Fitting a nanobody to a PIN domain-containing protein

This site poses a problem of mixed chemistry. A binder must cover nonpolar side chains on the target's helices while accommodating the charged groups and exposed backbone beside them. The target is a PIN domain-containing protein from Bacteroidales, possibly one domain of a longer chain, and the binder is a nanobody. Every structure and binding verdict here comes from computation, with no experiment behind it.

Target sequence: MIKILLDTNIILDIALKREPHFENSAEIFKLIEKYAIEAYISATSVNDIYYIARKEKGNEAARAFITGLVGFVTIAGISRQTVMNALQSEIADFEDALQNYAAIETDCDYIITRNKSDFRHADIIVLTPTEFIASVNDILKA

Starting nanobody: QVQLQESGGGLVQAGGSLRLSCAASGNIASINSMGWYRQAPGKEREFVAAIIVFDIIDYADSVKGRFTISRDNAKNTVYLQMNSLKPEDTAVYYCASNRGRYWGQGTQVTVSS

A model of the two together, with the target as the first chain:
């Protein structure tokens, strides 16, 4: 079973219909459904998604979006160990380090992000949406 | 537990139309996706169409432009409108939910030439 962690921006592309990225992010959601891929977001992403969606669409719409989201993806938790590992990391952005170690602790196979450089030094394979979409058949064969 | 019940199958001539329905009951709040699969004799079950979270809709290439999936949330029912039917569309059509965790019993669609 394939496990992937989705960077916050993949979700925001859907929530805010952000062009030109929407199509690839929607395609990832279709692949998750079609192949029963286990998709995760970090617990820290939920807060970011809420505040951005609330600002654009109000509290009720933001809460409805989060409710639908957590029915579709699983939350990767952030523990003391996650924080300590992130503090020791060479990943420059602390929130990206948290996502990396949440993915590792959840045994994710890939991190999906539009900005691979944000996850330099990750111990998990990092793919862009385009790379994941192009590779999915080979990934499913492994 | 979620129960799925298909209806609307039957015999139709090539070029005709059918509308399949799938009514969901039980723990409706746990449903995050609904879709249609089909299985022809001697073949593996294949994806047809799905509505997933945030109204994202997907279709198999073989049915794009001919089939339309839709949902009526008030009735907890998903529909598959099948137009321009071909003999190769002949199959048992299954409703599925939550990435195939729940399945209906299937409804036969037969398209004669």
């Amino acid at each position: 079973m394939i496990k992937i962690l989705l960077d916050t921006n993949i979700i925001l592309d859907i929530a805010l219909k952000r062009e030109p990225h929407f199509e690839n992010s929607a395609e990832i959601f279709k692949l998750i459904e079609k192949y029963a891929i286990e998709a995760y977001i970090s617990a820290t992403s939920v807060n970011d998604i809420y505040y951005i969606a609330r600002k654009e669409k109000g509290n009720e719409a933001a809460r409805a979006f989060i409710t639908g989201l957590v029915g579709f993806v699983t939350i990767a938790g952030i523990s003391r160990q996650t924080v300590m590992n992130a503090l020791q990391s060479e990943i420059a952005d602390f929130e990206d380090a948290l996502q990396n170690y949440a993915a590792i602790e959840t045994d994710c196979d890939y991190i999906i992000t539009r900005n691979k450089s944000d996850f330099r030094h990750a111990d998990i394979i990092v793919l862009t949406p385009t790379e994941f979409i192009a590779s999915v058949n080979d990934i499913l064969k492994a | 537990q979620v129960q799925l019940q298909e209806s609307g199958g039957g015999l139709v001539q090539a070029g005709g139309s059918l509308r399949l329905s799938c009514a969901a009951s039980g723990n409706i709040a746990s449903i995050n996706s609904m879709g249609w699969y089909r299985q022809a004799p001697g073949k593996e079950r294949e994806f047809v169409a799905a509505i997933i979270v945030f109204d994202i809709i997907d279709y198999a290439d073989s049915v794009k432009g001919r089939f339309t999936i839709s949902r009526d949330n008030a009735k907890n029912t998903v529909y598959l409108q099948m137009n321009s039917l071909k003999p190769e569309d002949t199959a048992v059509y299954y409703c599925a939910s939550n990435r195939g965790r729940y399945w209906g019993q299937g409804t036969q669609v037969t398209v004669s030439s």

Residues are numbered sequentially along each chain, without antibody numbering conventions. At the start, the binder's CDR2 residues I52, V53, F54 and I56 cover a hydrophobic patch that includes target I14, F29, F65, L69 and F72. Binder S33 and R99 engage target E33, and binder D58 pairs with target K34. Each replacement is made in the working design, the best one so far, which is initially the starting nanobody.

Problem. Compare N32F, in CDR1, with the working design: which is predicted to bind more tightly?

Solution. The N32F design, which becomes the working design. The asparagine hydrogen-bonds to the backbone of target G71, whereas phenylalanine lies against G71 and F72. Binder R99 also gains contact with target F72 but loses its backbone hydrogen bond to E33. Covering nonpolar surface appears to be worth more here than the lost polar bonds.

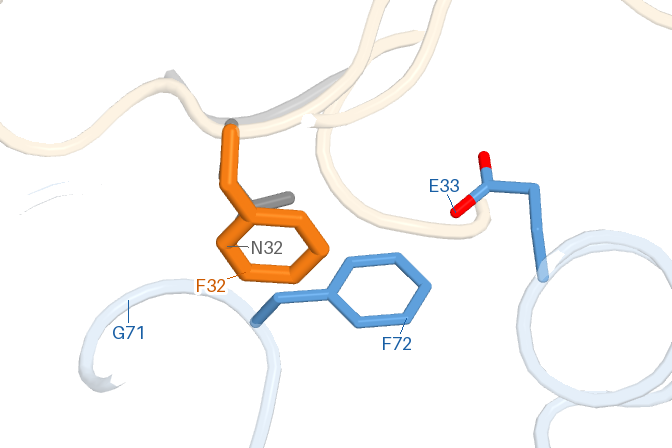
N32F near target E33, G71 and F72, with the old side chain gray, the new one orange and target residues blue. Here and below, any dashes link polar atoms that lie close in one sampled model; the text counts only contacts that most of the models share.

Problem. How does I52P, in CDR2, compare with the working design in predicted affinity?

Solution. It falls short. Isoleucine touches target F29, E33 and F72, and proline keeps only the last two. Binder V53 also loses target G68, and binder F54 loses target F29. Proline's short reach and constrained backbone probably disturb the loop's fit.

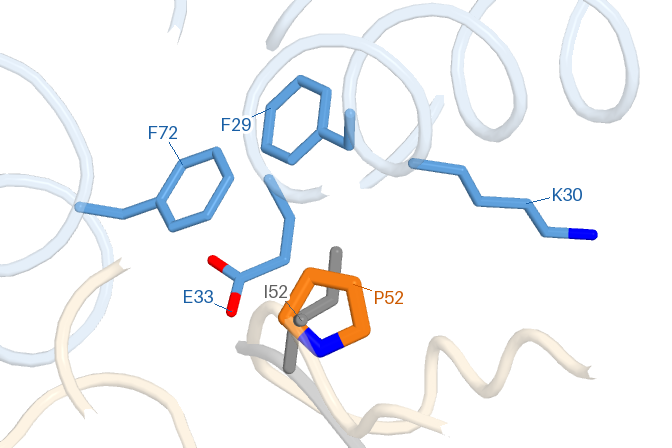
I52P with target F29, K30, E33 and F72.

Problem. Choose a label for the predicted effect of S33Y, in CDR1: beneficial, detrimental or neutral.

Solution. Strongly detrimental. Serine hydrogen-bonds to target E33, while tyrosine merely rests against it, and binder R99 loses contact with target A36 and F72. The ring carries a hydroxyl too, but probably holds it too far out to replace the serine's.

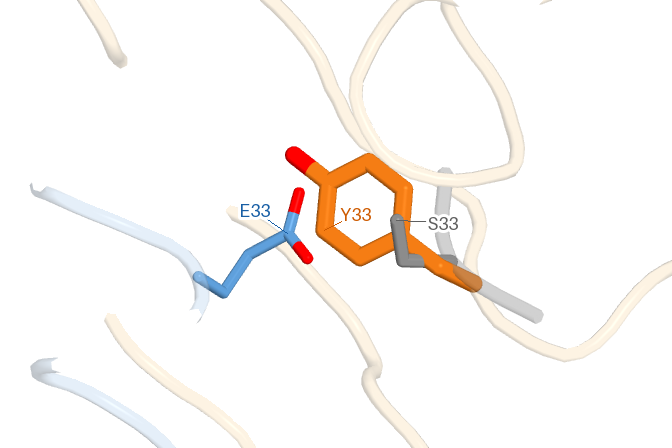
S33Y with target E33.

Problem. Which is expected to bind more tightly, the I52K design or the working design?

Solution. The working design, by a wide margin. With lysine, no reliable binding arrangement emerges, so there are no new contacts to examine. Although target E33 is nearby, the isoleucine also lies against F29 and F72, and a charge probably suits those rings poorly.

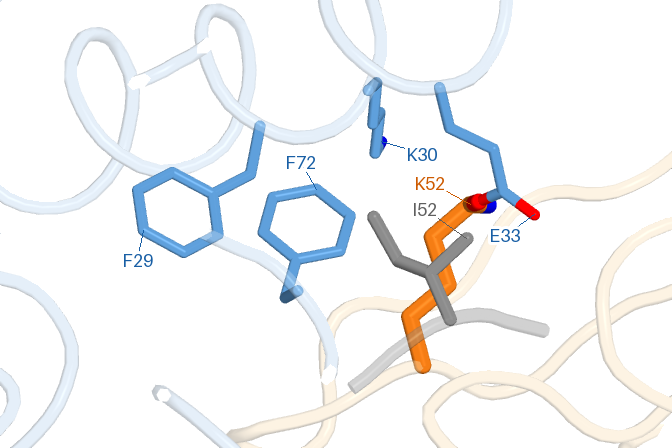
I52K with target F29, K30, E33 and F72.

Problem. Where does R99Y, in CDR3, stand against the working design in modelled affinity?

Solution. Far below it. Arginine forms a salt bridge with target E33, hydrogen-bonds to the backbone of F72 and touches A36 and F72. Tyrosine retains only packing against E33. A rigid, neutral ring seems a poor substitute for a flexible, positively charged hydrogen-bond donor.

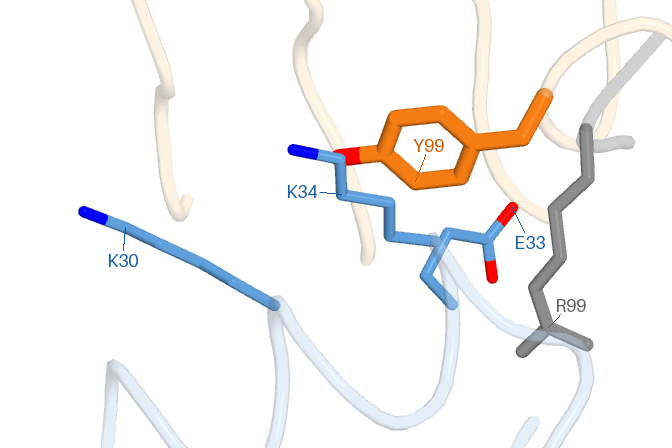
R99Y with target K30, E33 and K34, the old binder overlaid on the new pose.

Problem. Is V53I, in CDR2, predicted to be beneficial, detrimental or neutral?

Solution. Detrimental. Both side chains touch target F29, G68 and F72, so the extra carbon finds no new partner, and binder F54 loses contact with target G68. Slight crowding is possible, but the contacts explain little.

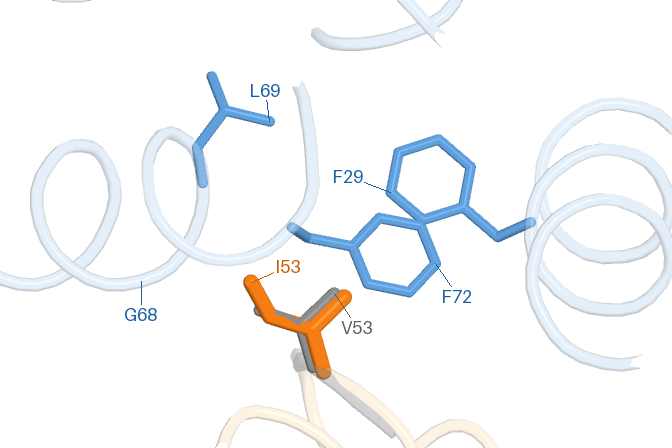
V53I with target F29, G68, L69 and F72.

Problem. Compare S33R with the working design: which has the tighter computed binding?

Solution. The working design, by far. Arginine might in principle pair with target E33, but the serine's hydrogen bond gives way to a complex that cannot be modelled with confidence. As with tyrosine, the side chain may simply be too large.

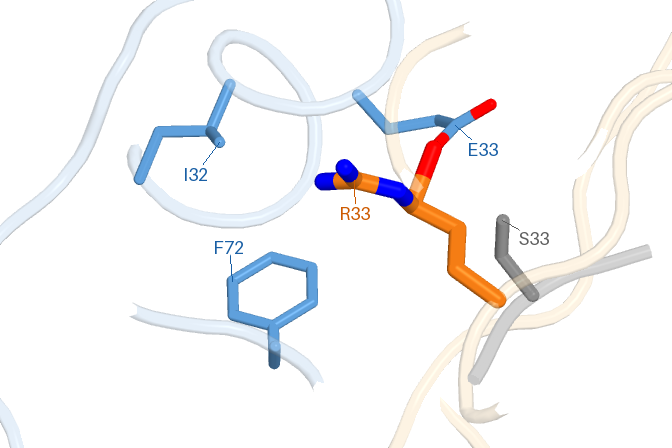
S33R with target I32, E33 and F72.

Problem. How does the predicted affinity of S33N compare with that of the working design?

Solution. It is much lower. Asparagine still hydrogen-bonds to target E33, and the only contact lost is between binder R99 and target A36, which hardly explains so large a drop. All three replacements are larger than serine, suggesting that space here is tight.

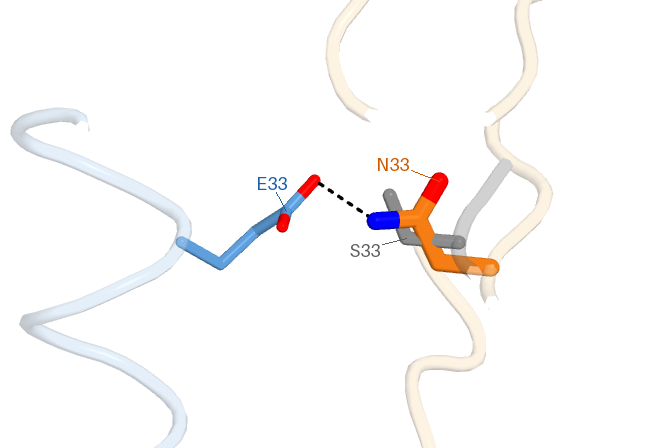
S33N with target E33.

Problem. Label the predicted effect of D58Q, in CDR2: beneficial, detrimental or neutral.

Solution. Detrimental. Glutamine keeps the aspartate's contact with target K30 but loses the salt bridge to K34. A neutral amide is probably a weaker partner than a carboxylate for this pair of lysines.

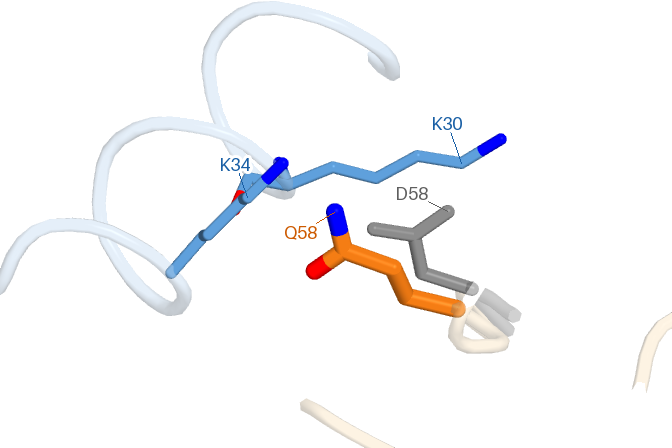
D58Q with target K30 and K34.

Problem. Between R99K and the working design, which is predicted to hold the target more tightly?

Solution. R99K, so the working design becomes N32F/R99K. Lysine gives up the arginine's salt bridge to target E33 and its contacts with A36 and F72. Instead it hydrogen-bonds to the backbone of target I32, Y35 and I37, and its own backbone bonds to E33. Its compact ammonium group seems to fit the carbonyls where the helix ends better than arginine's broad, flat tip does.

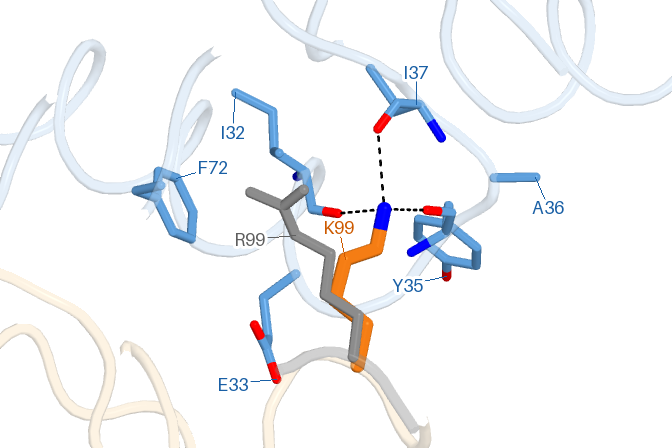
R99K with target I32, E33, Y35, A36, I37 and F72.

Problem. How does G100P, in CDR3, measure up to the working design in expected affinity?

Solution. It falls short. Neither residue has a lasting contact with the target, so the effect is probably indirect, through a stiffer loop. Binder F32 trades target F72 for G68, while packing against target E33 passes from binder K99 to N98.

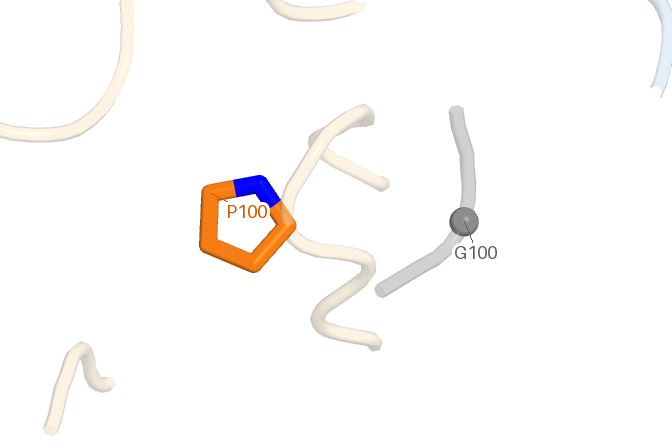
G100P, with the old binder overlaid on the new pose and no target residue near enough to draw.

Problem. Choose a label for the computed effect of F54V, in CDR2: beneficial, detrimental or neutral.

Solution. Beneficial, and the working design becomes N32F/F54V/R99K. Phenylalanine touches target I14, F29, F65, G68 and L69, whereas valine makes no persistent contact. The binder shifts, however, and its F32 leaves target G71 and gains F29, F65 and G68. Binder I52 loses target F72, and binder V53 loses target F29. Removing one ring apparently lets another occupy the patch in a more favorable arrangement.

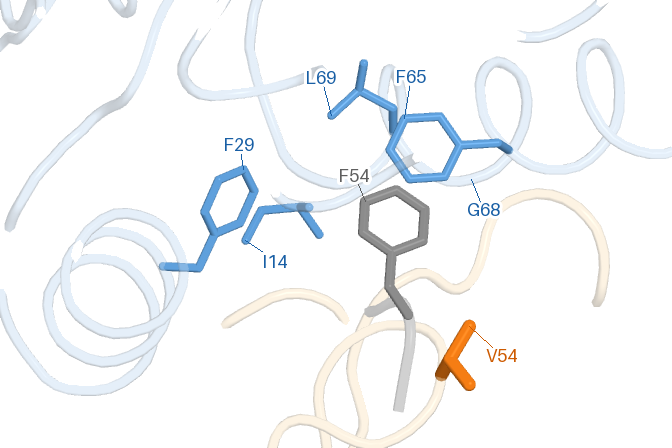
F54V with target I14, F29, F65, G68 and L69.

Problem. Compare F32N, which restores the starting residue, with the working design: which is predicted to bind more tightly?

Solution. The working design, by a large margin. The phenylalanine lies among target F29, F65, G68, L69 and F72, while asparagine touches only G71 and F72 and hydrogen-bonds to the G71 backbone. The binder shifts, and its framework residue Y37 loses its hydrogen bonds to target E33. Binder I52 and V53 regain some packing, but with F54 gone, the ring at 32 appears to be the main hydrophobic anchor.

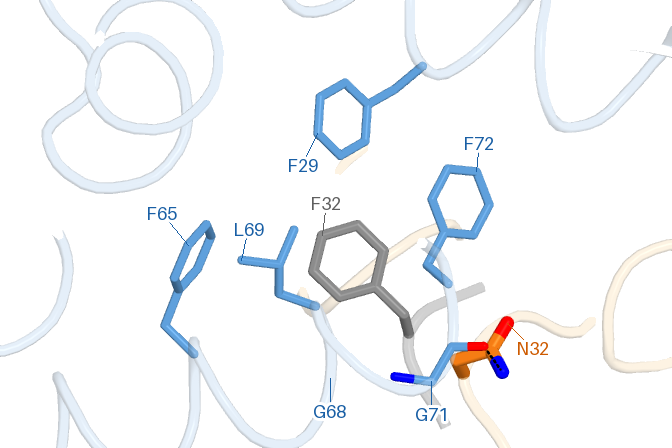
F32N with target F29, F65, G68, L69, G71 and F72.

Problem. How does D58E compare with the working design in modelled affinity?

Solution. It matches closely, and D58 stays. Glutamate keeps the salt bridge to target K34 and packs against both K30 and K34, but also approaches the like charge of target E27. Binder K99 exchanges its bonds to the backbone of target I32 and Y35 for one to F72. These changes may cancel, and together with D58Q the result suggests that charge matters more than length.

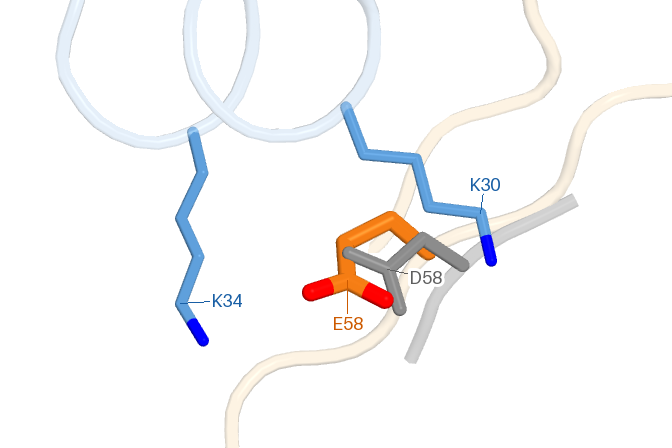
D58E with target K30 and K34.

Problem. Is N98T, in CDR3, expected to be beneficial, detrimental or neutral?

Solution. Strongly detrimental. Asparagine rests on target G71 and hydrogen-bonds to its backbone, whereas threonine touches only F72. The binder shifts, drawing its F32 away from target F29, F65 and L69, although binder I52 and V53 gain some packing. The asparagine's bond probably helps hold the arrangement that seats the ring.

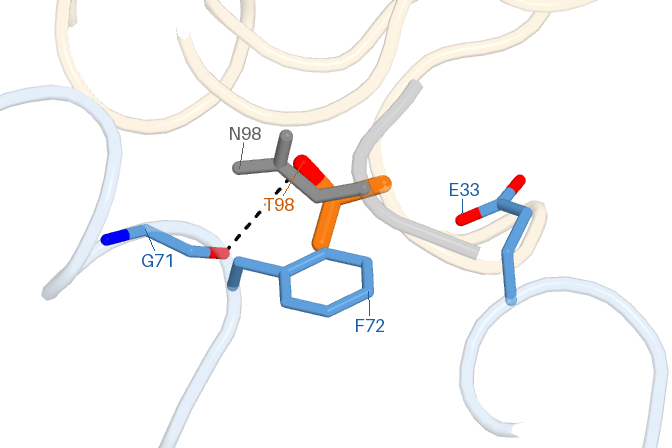
N98T with target E33, G71 and F72.

The best design overall is N32F/F54V/R99K. It is predicted to bind far better than the starting nanobody, and its interface is modelled with confidence.

Final nanobody: QVQLQESGGGLVQAGGSLRLSCAASGNIASIFSMGWYRQAPGKEREFVAAIIVVDIIDYADSVKGRFTISRDNAKNTVYLQMNSLKPEDTAVYYCASNKGRYWGQGTQVTVSS

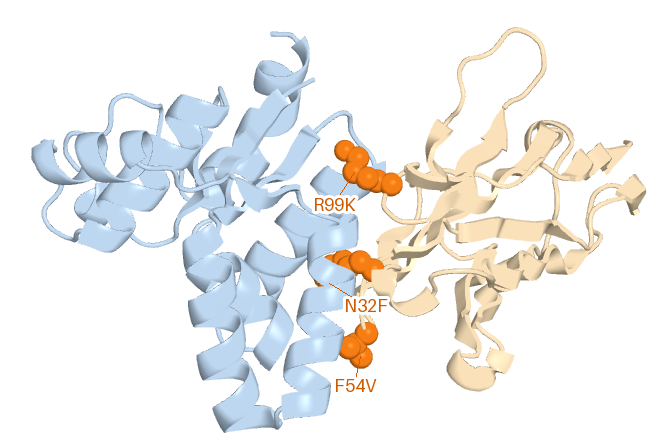
The whole final complex, with the target pale blue, the binder pale orange and side chains that differ from the start as orange spheres.

The predictions favor an aromatic ring at binder position 32, set among target F29, F65, G68, L69 and F72, with valine preferred to a second ring at 54. Binder I52 and V53 supply aliphatic packing around it, as does I56, though that position is untested. On the polar side, they favor a small serine at 33 to bond with target E33, an acid at 58 for target K34, asparagine at 98 for the backbone of target G71, and lysine at 99 for the backbone of target I32, Y35 and I37.

The same predictions argue against larger side chains at binder positions 33 and 53, lysine at 52, proline at 52 or 100, a neutral amide at 58, threonine at 98 and tyrosine at 99. Overall, they favor one well-seated hydrophobic anchor bordered by closely fitted polar groups.